Q: What is the target, and where does the antibody sit on it?

A: It is a SiaC family regulatory phosphoprotein domain-containing protein from Ekhidna, possibly just one domain of it. The antibody Fv covers a patch of strands, loops and the end of a helix.

Q: Here is the target sequence: MSENEDVIPSVRFNPSTGLLKIEGRSAMRDVQDFYLPIIEQVKNTTVPTFIVEIKLEHFDTGTMKCLFLLMKELKEKQAMGAMIMVRWFSEAGDEDHRELGEDLESRSDLKFNYVSK

And the starting design: VH: QVQLQQSGPELVRPGASVKMSCKASGYALRMLYNHWVKQRPGQALEWIGMINTKTGKTTLNQKFRGKATLNVDKSSNTAYMQLSSLTSEDSAVYYCARLASNKAYWGQGTTLTVSS VL: DIQMTQSPASLSASVGETVTITCRASENIGELLTWYQQKQGKSPQLLVYNANFLAEGVPSRFSGSGSGTQFSLKINSLQPEDFGGYFCQHRNNDSLTFGGGTKLEVK

Predicted starting complex, target first:
Amino acid sequence: MSENEDVIPSVRFNPSTGLLKIEGRSAMRDVQDFYLPIIEQVKNTTVPTFIVEIKLEHFDTGTMKCLFLLMKELKEKQAMGAMIMVRWFSEAGDEDHRELGEDLESRSDLKFNYVSK
Amino acid sequence: QVQLQQSGPELVRPGASVKMSCKASGYALRMLYNHWVKQRPGQALEWIGMINTKTGKTTLNQKFRGKATLNVDKSSNTAYMQLSSLTSEDSAVYYCARLASNKAYWGQGTTLTVSS
Amino acid sequence: DIQMTQSPASLSASVGETVTITCRASENIGELLTWYQQKQGKSPQLLVYNANFLAEGVPSRFSGSGSGTQFSLKINSLQPEDFGGYFCQHRNNDSLTFGGGTKLEVK
């Protein structure tokens, strides 16, 4: 059943540098099974600086909820004195994609840097 | 809202050592890393290093290895820096700082004068 | 090993003027750049973080911009309290690096 196939993004986290990259397309049924382990890795990492790059060309509502959980964890890191930089990538002129980043930013009480592709 | 309180000025002879302190209070207590910074009169700021206030692990600027030793006393919420083998080049104001992305807490500075 | 080159080193201006201070990084640092104000004999005060976000309580006449290797701090309509020192800072997990500073003096 080809239309039921999950689309899984590339996720790379370097706990020594605090760099987390999420790239590609994200549409999957068991979304928490994919993202919660990553969020737990971030929770268990203590470094002075976290850089989180979100370059998702397409993603579903389940992914958005998991991204919010990630942002809550990053907000806790900021409260503990970490430097947090969230980079939200979107295509130039893609206002709908930009608005999704702005919605997430508003709800997370973090500031995002918006990057045009 | 004084968050980092540093020890008073020091006047010392060449070749001696000095130990200065930085006591944290308020929101600064949440900050995991305590930084030390040197500023000679009219000069740029120079990073000495940092200490993780929970584990005591230090990271030093290579330039200050053998010169600076960083410590923390968790029971008193006080970070310490010792400078050794002092020369006139060590005369400066020394700041402690705790830094997050959207907030920065700096001590008032400790003036060190090394004179013969 | 990242170097921050700040210019100008000294700048004279009058109240009401607009000035721009620049900072260049020796390699791509994204938006990881902070601006501080330091008045003579005082501790640094945070102005701008992550290149373009104002810290709490900083007047809107201040703005930061840039990405990669080239960054600017702009001060619109200078006020008497804006004269003093300014410097940029980059931070990663291993070090802090400071620009050489800019002394902003009243003309």

How should I read the steps?

A: All structures and outcomes are computed, with designs judged by their predicted interfaces, so nothing here is measured. Each step is compared with the template, the best design so far. Numbering is sequential along each chain; antibody residues carry VH or VL, and all others are the target's.

Initially, VH lies against Val47, Pro48 and the stretch from Gln78 to Met83. VL reaches Thr49, Ile51, Met85, Arg87 and the region around Lys111.

Q: What does VL F53Q, in CDR-L2, do?

A: Predicted binding is essentially unchanged, and the template stays. The phenylalanine rests against Lys111 and Phe112. Glutamine keeps the Lys111 contact and hydrogen-bonds to the Phe112 backbone, apparently an even trade.

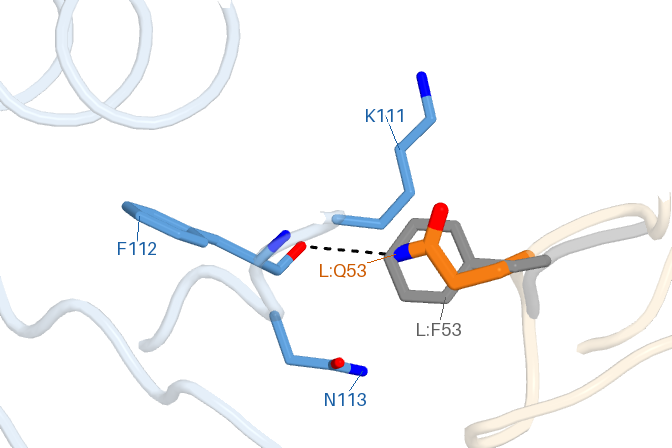
VL F53Q near Lys111, Phe112 and Asn113, with the old side chain gray, the new one orange and target residues blue. The close-ups each come from a single predicted structure, whose polar contacts are dashed; the discussion ignores those that don't recur across predictions.

Q: What about VH N102Q in CDR-H3, with VL Y49F in the framework?

A: The pair ranks worse and is dropped. The longer amide still meets Gln78, and removing the tyrosine hydroxyl turns a glancing contact with Lys111 into a fuller one. These contacts do not explain the loss.

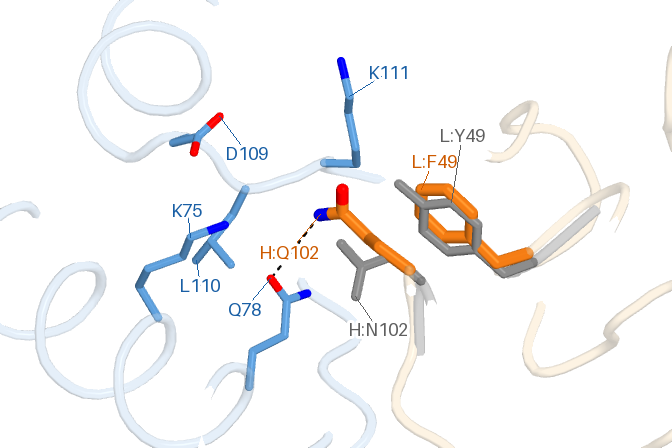
VH N102Q and VL Y49F with Lys75, Gln78 and Lys111.

Q: And VH A100S in CDR-H3, with VL N52K in CDR-L2?

A: This is a predicted gain, and both mutations enter the template. Serine keeps alanine's contact with Gly81 and also reaches Gln78, while the lysine, like the asparagine, only grazes Asn113. A small polar group may suit the helix end, but neither mutation is tested alone.

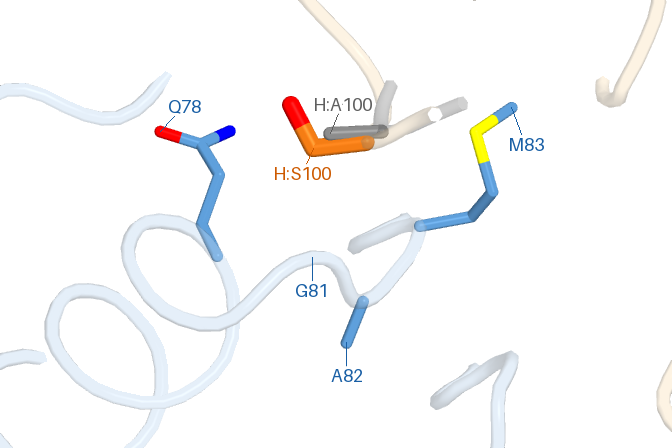
VH A100S beside Gln78, Gly81 and Ala82.

Q: How do VL L32I in CDR-L1 and VL R91Q in CDR-L3 fare?

A: They come out ahead in the prediction and are carried forward. Isoleucine stays on the hydrophobic strand surface, touching Ile51 and Met83 where leucine touches Ile51 and Met85. Glutamine gives up arginine's hydrogen bonds to the Pro48 and Gly81 backbones, bonds to Thr49 instead, and retains Met83.

VL Asn93 also gains a hydrogen bond to the Ser16 backbone. The shorter, neutral glutamine may let its loop settle more closely, though the credit belongs to the pair.

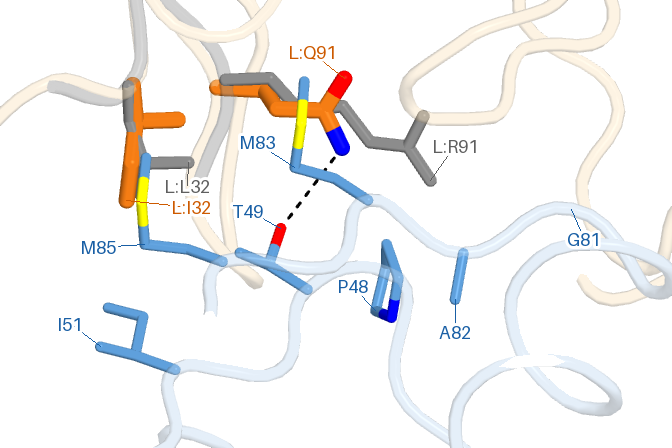
VL R91Q and VL L32I among Pro48, Thr49, Ile51, Met83 and Met85.

Q: What happens with VH S100G and, in CDR-L3, VL N93G?

A: There is a large predicted loss, so the template stands. VL Asn93 hydrogen-bonds to Thr49 and the backbones of Ser16, Thr17 and Thr49, while lying against Val47 and Pro48. Glycine has no side chain to sustain that network.

The VH glycine loses Gln78, and VH Tyr33 and VH Met50 lose Thr46 and Pro48, respectively. Extra loop flexibility may add to the cost.

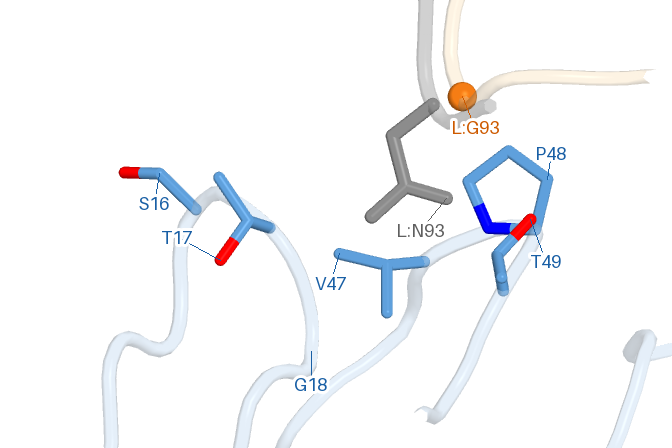
VL N93G beside Ser16, Thr17, Pro48 and Thr49.

Q: What of VH S101Q and VH N102S, neighbours in CDR-H3?

A: Predicted binding is much weaker, and neither is kept. Glutamine preserves the hydrogen bond to Gln78 and reaches Ile84, but VH Ser101's backbone bond with Ala82 disappears. The new serine makes no lasting contact, and VH Ser100 also loses Gln78. The loop probably needs its original spacing to follow the target backbone.

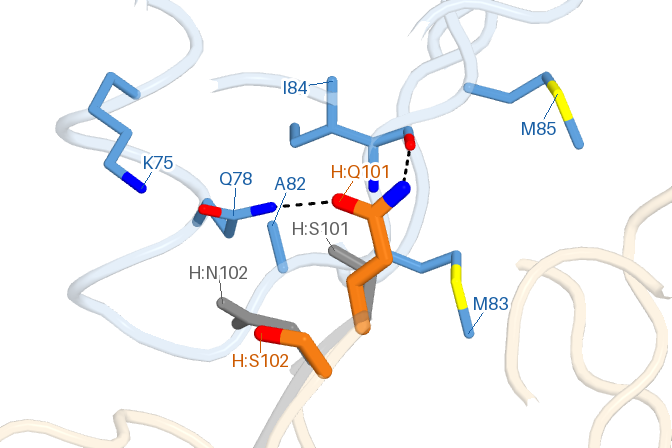
VH S101Q and VH N102S near Gln78, Ala82, Met83 and Ile84.

Q: How about VH Y27E with VH R30S, in CDR-H1?

A: They rank level with the template, which is retained. Neither tyrosine nor glutamate engages the target. Serine replaces arginine's salt bridge to Glu76 with a hydrogen bond to the Ala79 backbone, which may compensate.

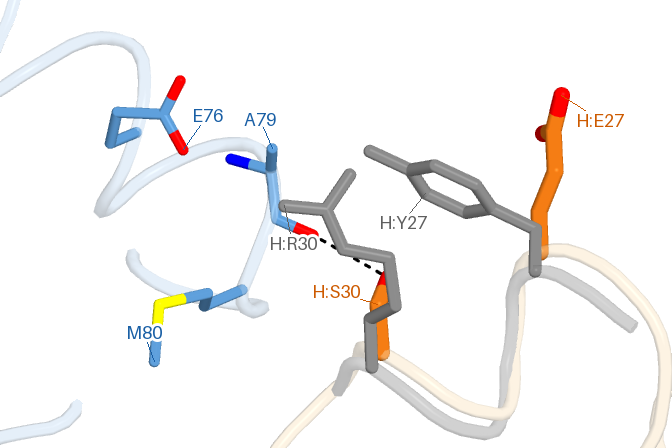
VH R30S and VH Y27E with Glu76, Ala79 and Met80.

Q: And VH L32P in CDR-H1, with VH L99F in CDR-H3?

A: They are predicted to destabilize the complex and are left out. VH Leu32 forms a backbone hydrogen bond with Met80; proline, which has no backbone NH, loses it, a plausible cause. The phenylalanine only brushes Gly81 and Ala82, as the leucine does.

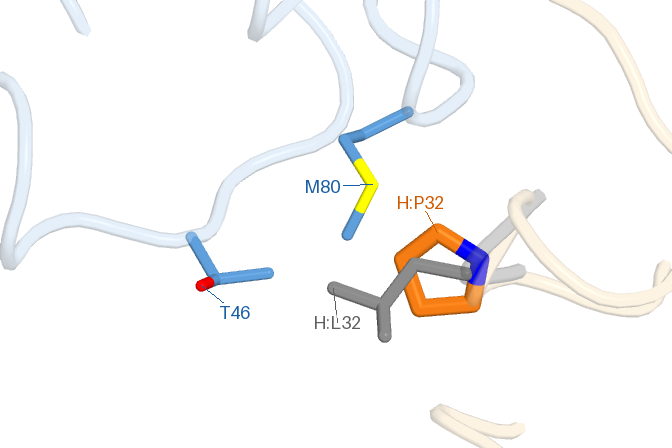
VH L32P beside Thr46 and Met80.

Q: What comes of VH Y33D in CDR-H1 and VL N93D?

A: The pair ranks far worse and is discarded. The prediction cannot place this variant reliably, so its contacts are unknown. In the template, VH Tyr33 covers Thr46, Val47 and Pro48 and bonds to the Thr46 backbone. Aspartate lacks its ring and reach, and cannot donate hydrogen bonds as the VL Asn93 amide can. Negative charge probably suits these uncharged loops poorly.

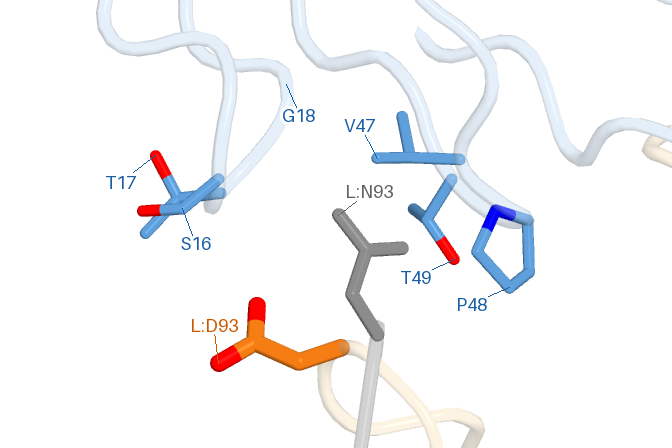
VL N93D, laid onto the template's pose, near Ser16, Thr17, Pro48 and Thr49.

Q: What does VL N50G do in CDR-L2?

A: It makes no clear difference to predicted binding, and the asparagine stays. Glycine loses the hydrogen bond to the Ile84 backbone and most of the Met85 contact. However, VH Ser101 picks up a bond to that same backbone, perhaps offsetting the change.

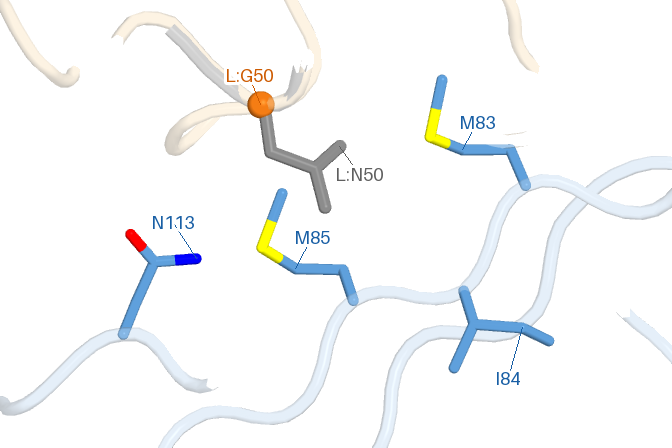
VL N50G beside Ile84, Met85 and Asn113.

Q: What about VH L32F with VH N102H?

A: They come out behind in the prediction and are not adopted. Phenylalanine keeps the Met80 backbone bond and adds contact with Thr46 and Met80, while histidine still meets Gln78. VH Ser101 shifts from Met83 toward Gln78 and Ile84, and VH Ser100 loses Gln78, so the added bulk may disturb CDR-H3.

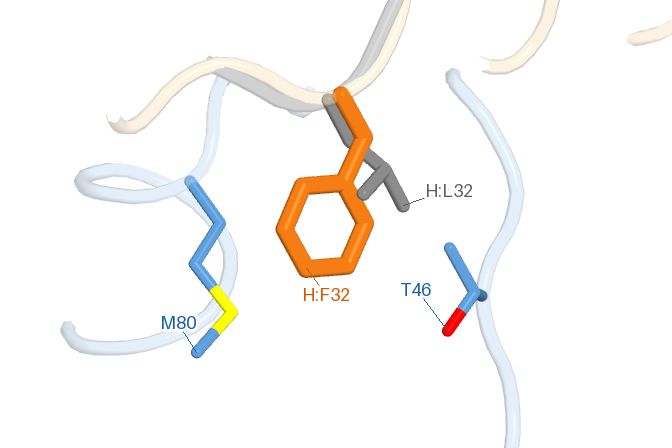
VH L32F beside Thr46 and Met80.

Q: And VH N102L with VL F53R?

A: The predicted loss is large, leaving the template as it is. Arginine keeps Lys111 and adds a salt bridge to Glu105 and a bond to the Phe112 backbone. Leucine still touches Gln78, but VH Ser101 loses its backbone bond with Ala82. That bond also vanishes with VH S101Q and VH N102S, suggesting that it matters more than the new salt bridge.

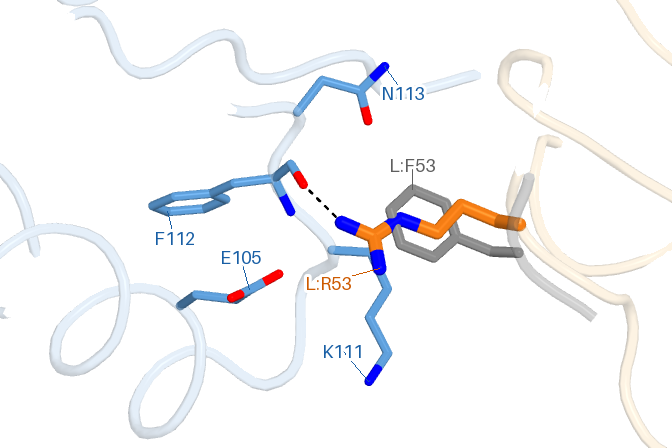
VL F53R near Glu105, Lys111 and Phe112.

Q: How do VL E31V in CDR-L1 and VL N50F compare?

A: They tie with the template in the prediction and are not carried forward. Valine keeps Met85 and Asn113 but forfeits the salt bridge to Arg87. Phenylalanine gives up the Ile84 backbone bond and spreads over Met83, Ile84, Met85 and Lys111. Added hydrophobic contact may balance the lost polar bonds.

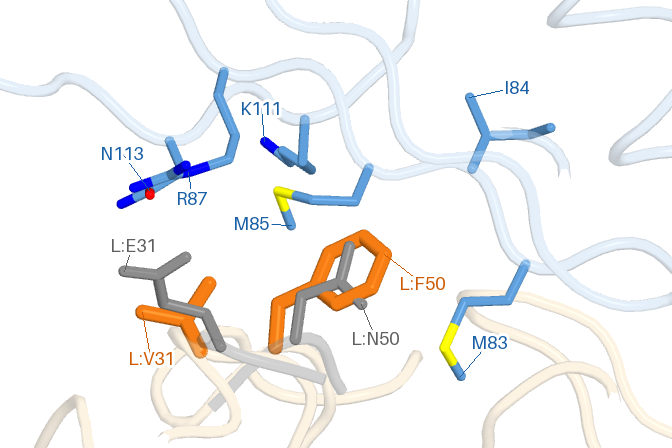
VL N50F and VL E31V with Met83, Met85, Arg87 and Asn113.

Q: What happens with VH L32V and VH S100L?

A: Predicted binding is weaker, so both are set aside. Valine preserves the Met80 backbone bond and adds contact with Thr46 and Met80, while leucine meets Gln78 and Gly81, as serine does. The contacts offer no clear reason, although leucine may be too bulky here.

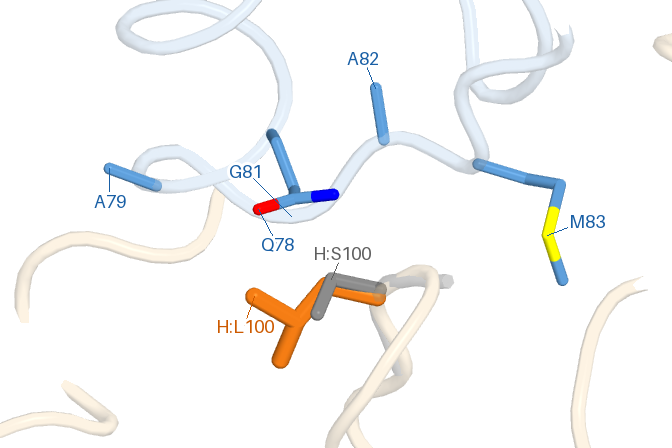
VH S100L near Gln78, Gly81 and Ala82.

Q: What about VH N102M alone?

A: It ranks worse, and the template keeps asparagine. Both side chains touch Gln78, so the contacts leave this unexplained. Variants with glutamine, serine, histidine or leucine here also fall behind, though always with a second mutation. Asparagine's particular size and polarity may help shape CDR-H3.

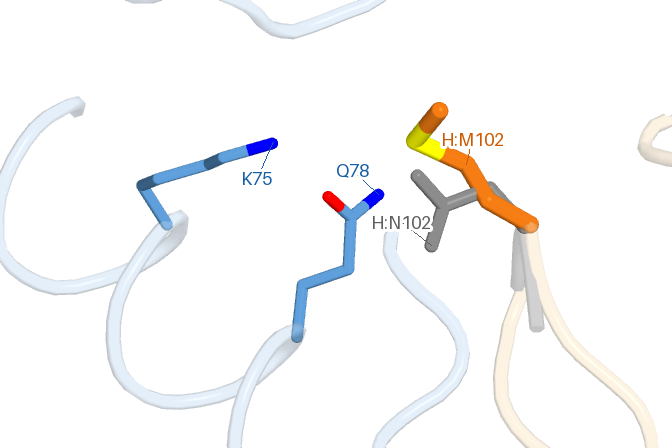
VH N102M beside Lys75 and Gln78.

Q: And VH R30K with VL F53G?

A: This is a predicted loss, and neither is retained. Despite its positive charge, lysine does not maintain the Glu76 salt bridge, and glycine loses the Lys111 contact. Unlike the earlier serine and glutamine at these positions, neither supplies a replacement hydrogen bond, which may explain the difference.

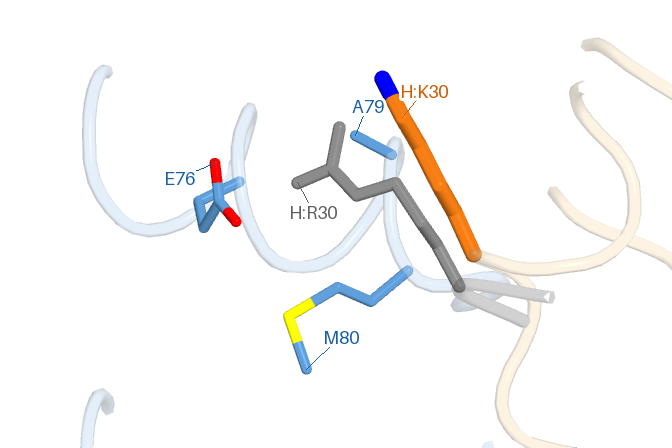
VH R30K near Glu76, Ala79 and Met80.

Q: What does VL G30K do in CDR-L1?

A: It is predicted to stabilize the complex and joins the template. Glycine makes no lasting contact, whereas lysine lies along Ile51 and Arg87 and forms a salt bridge with Glu53. This apparently outweighs having Arg87's like charge nearby. VH Ser101 also gains a bond to the Ile84 backbone, and VL Asn50 one to Asn113.

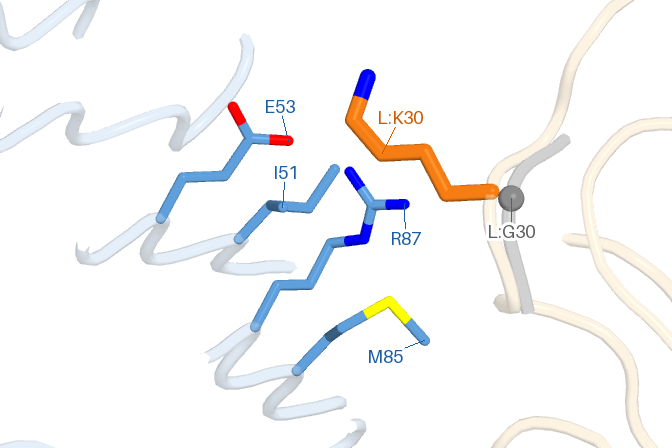
VL G30K among Ile51, Glu53, Met85 and Arg87.

Q: Which design is best overall?

A: The one carrying VH A100S and VL G30K, L32I, N52K and R91Q. It ranks far better than the start, with a confidently predicted interface.

Its sequence is: VH: QVQLQQSGPELVRPGASVKMSCKASGYALRMLYNHWVKQRPGQALEWIGMINTKTGKTTLNQKFRGKATLNVDKSSNTAYMQLSSLTSEDSAVYYCARLSSNKAYWGQGTTLTVSS VL: DIQMTQSPASLSASVGETVTITCRASENIKEILTWYQQKQGKSPQLLVYNAKFLAEGVPSRFSGSGSGTQFSLKINSLQPEDFGGYFCQHQNNDSLTFGGGTKLEVK

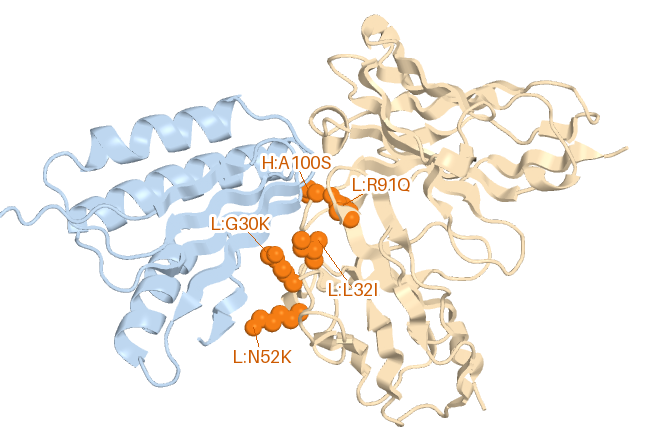
The final complex, with the target pale blue, the binder pale orange and side chains that differ from the start as orange spheres.

Q: What does this target want from a binder?

A: The predictions favor hydrogen bonds to exposed target backbone around a hydrophobic centre. VH Tyr33 supplies a ring over Val47 and Pro48, VL Asn93 and VL Gln91 supply neutral amides near Thr49, and VH Leu32 bonds to Met80 through its backbone. Along Gln78 to Ile84, the favored residues are small and polar: VH Ser100, VH Ser101 and VH Asn102.

On the strands, VL Ile32 covers Ile51 and Met85, while VL Lys30 and VL Glu31 pair with Glu53 and Arg87. VL positions 50 and 53 appear more tolerant.

Although most evidence comes from paired mutations, the predictions argue against aspartate at VH 33 and VL 93, glycine at VH 100 and VL 93, replacing VH Leu32 or VH Asn102, and adding bulk to CDR-H3.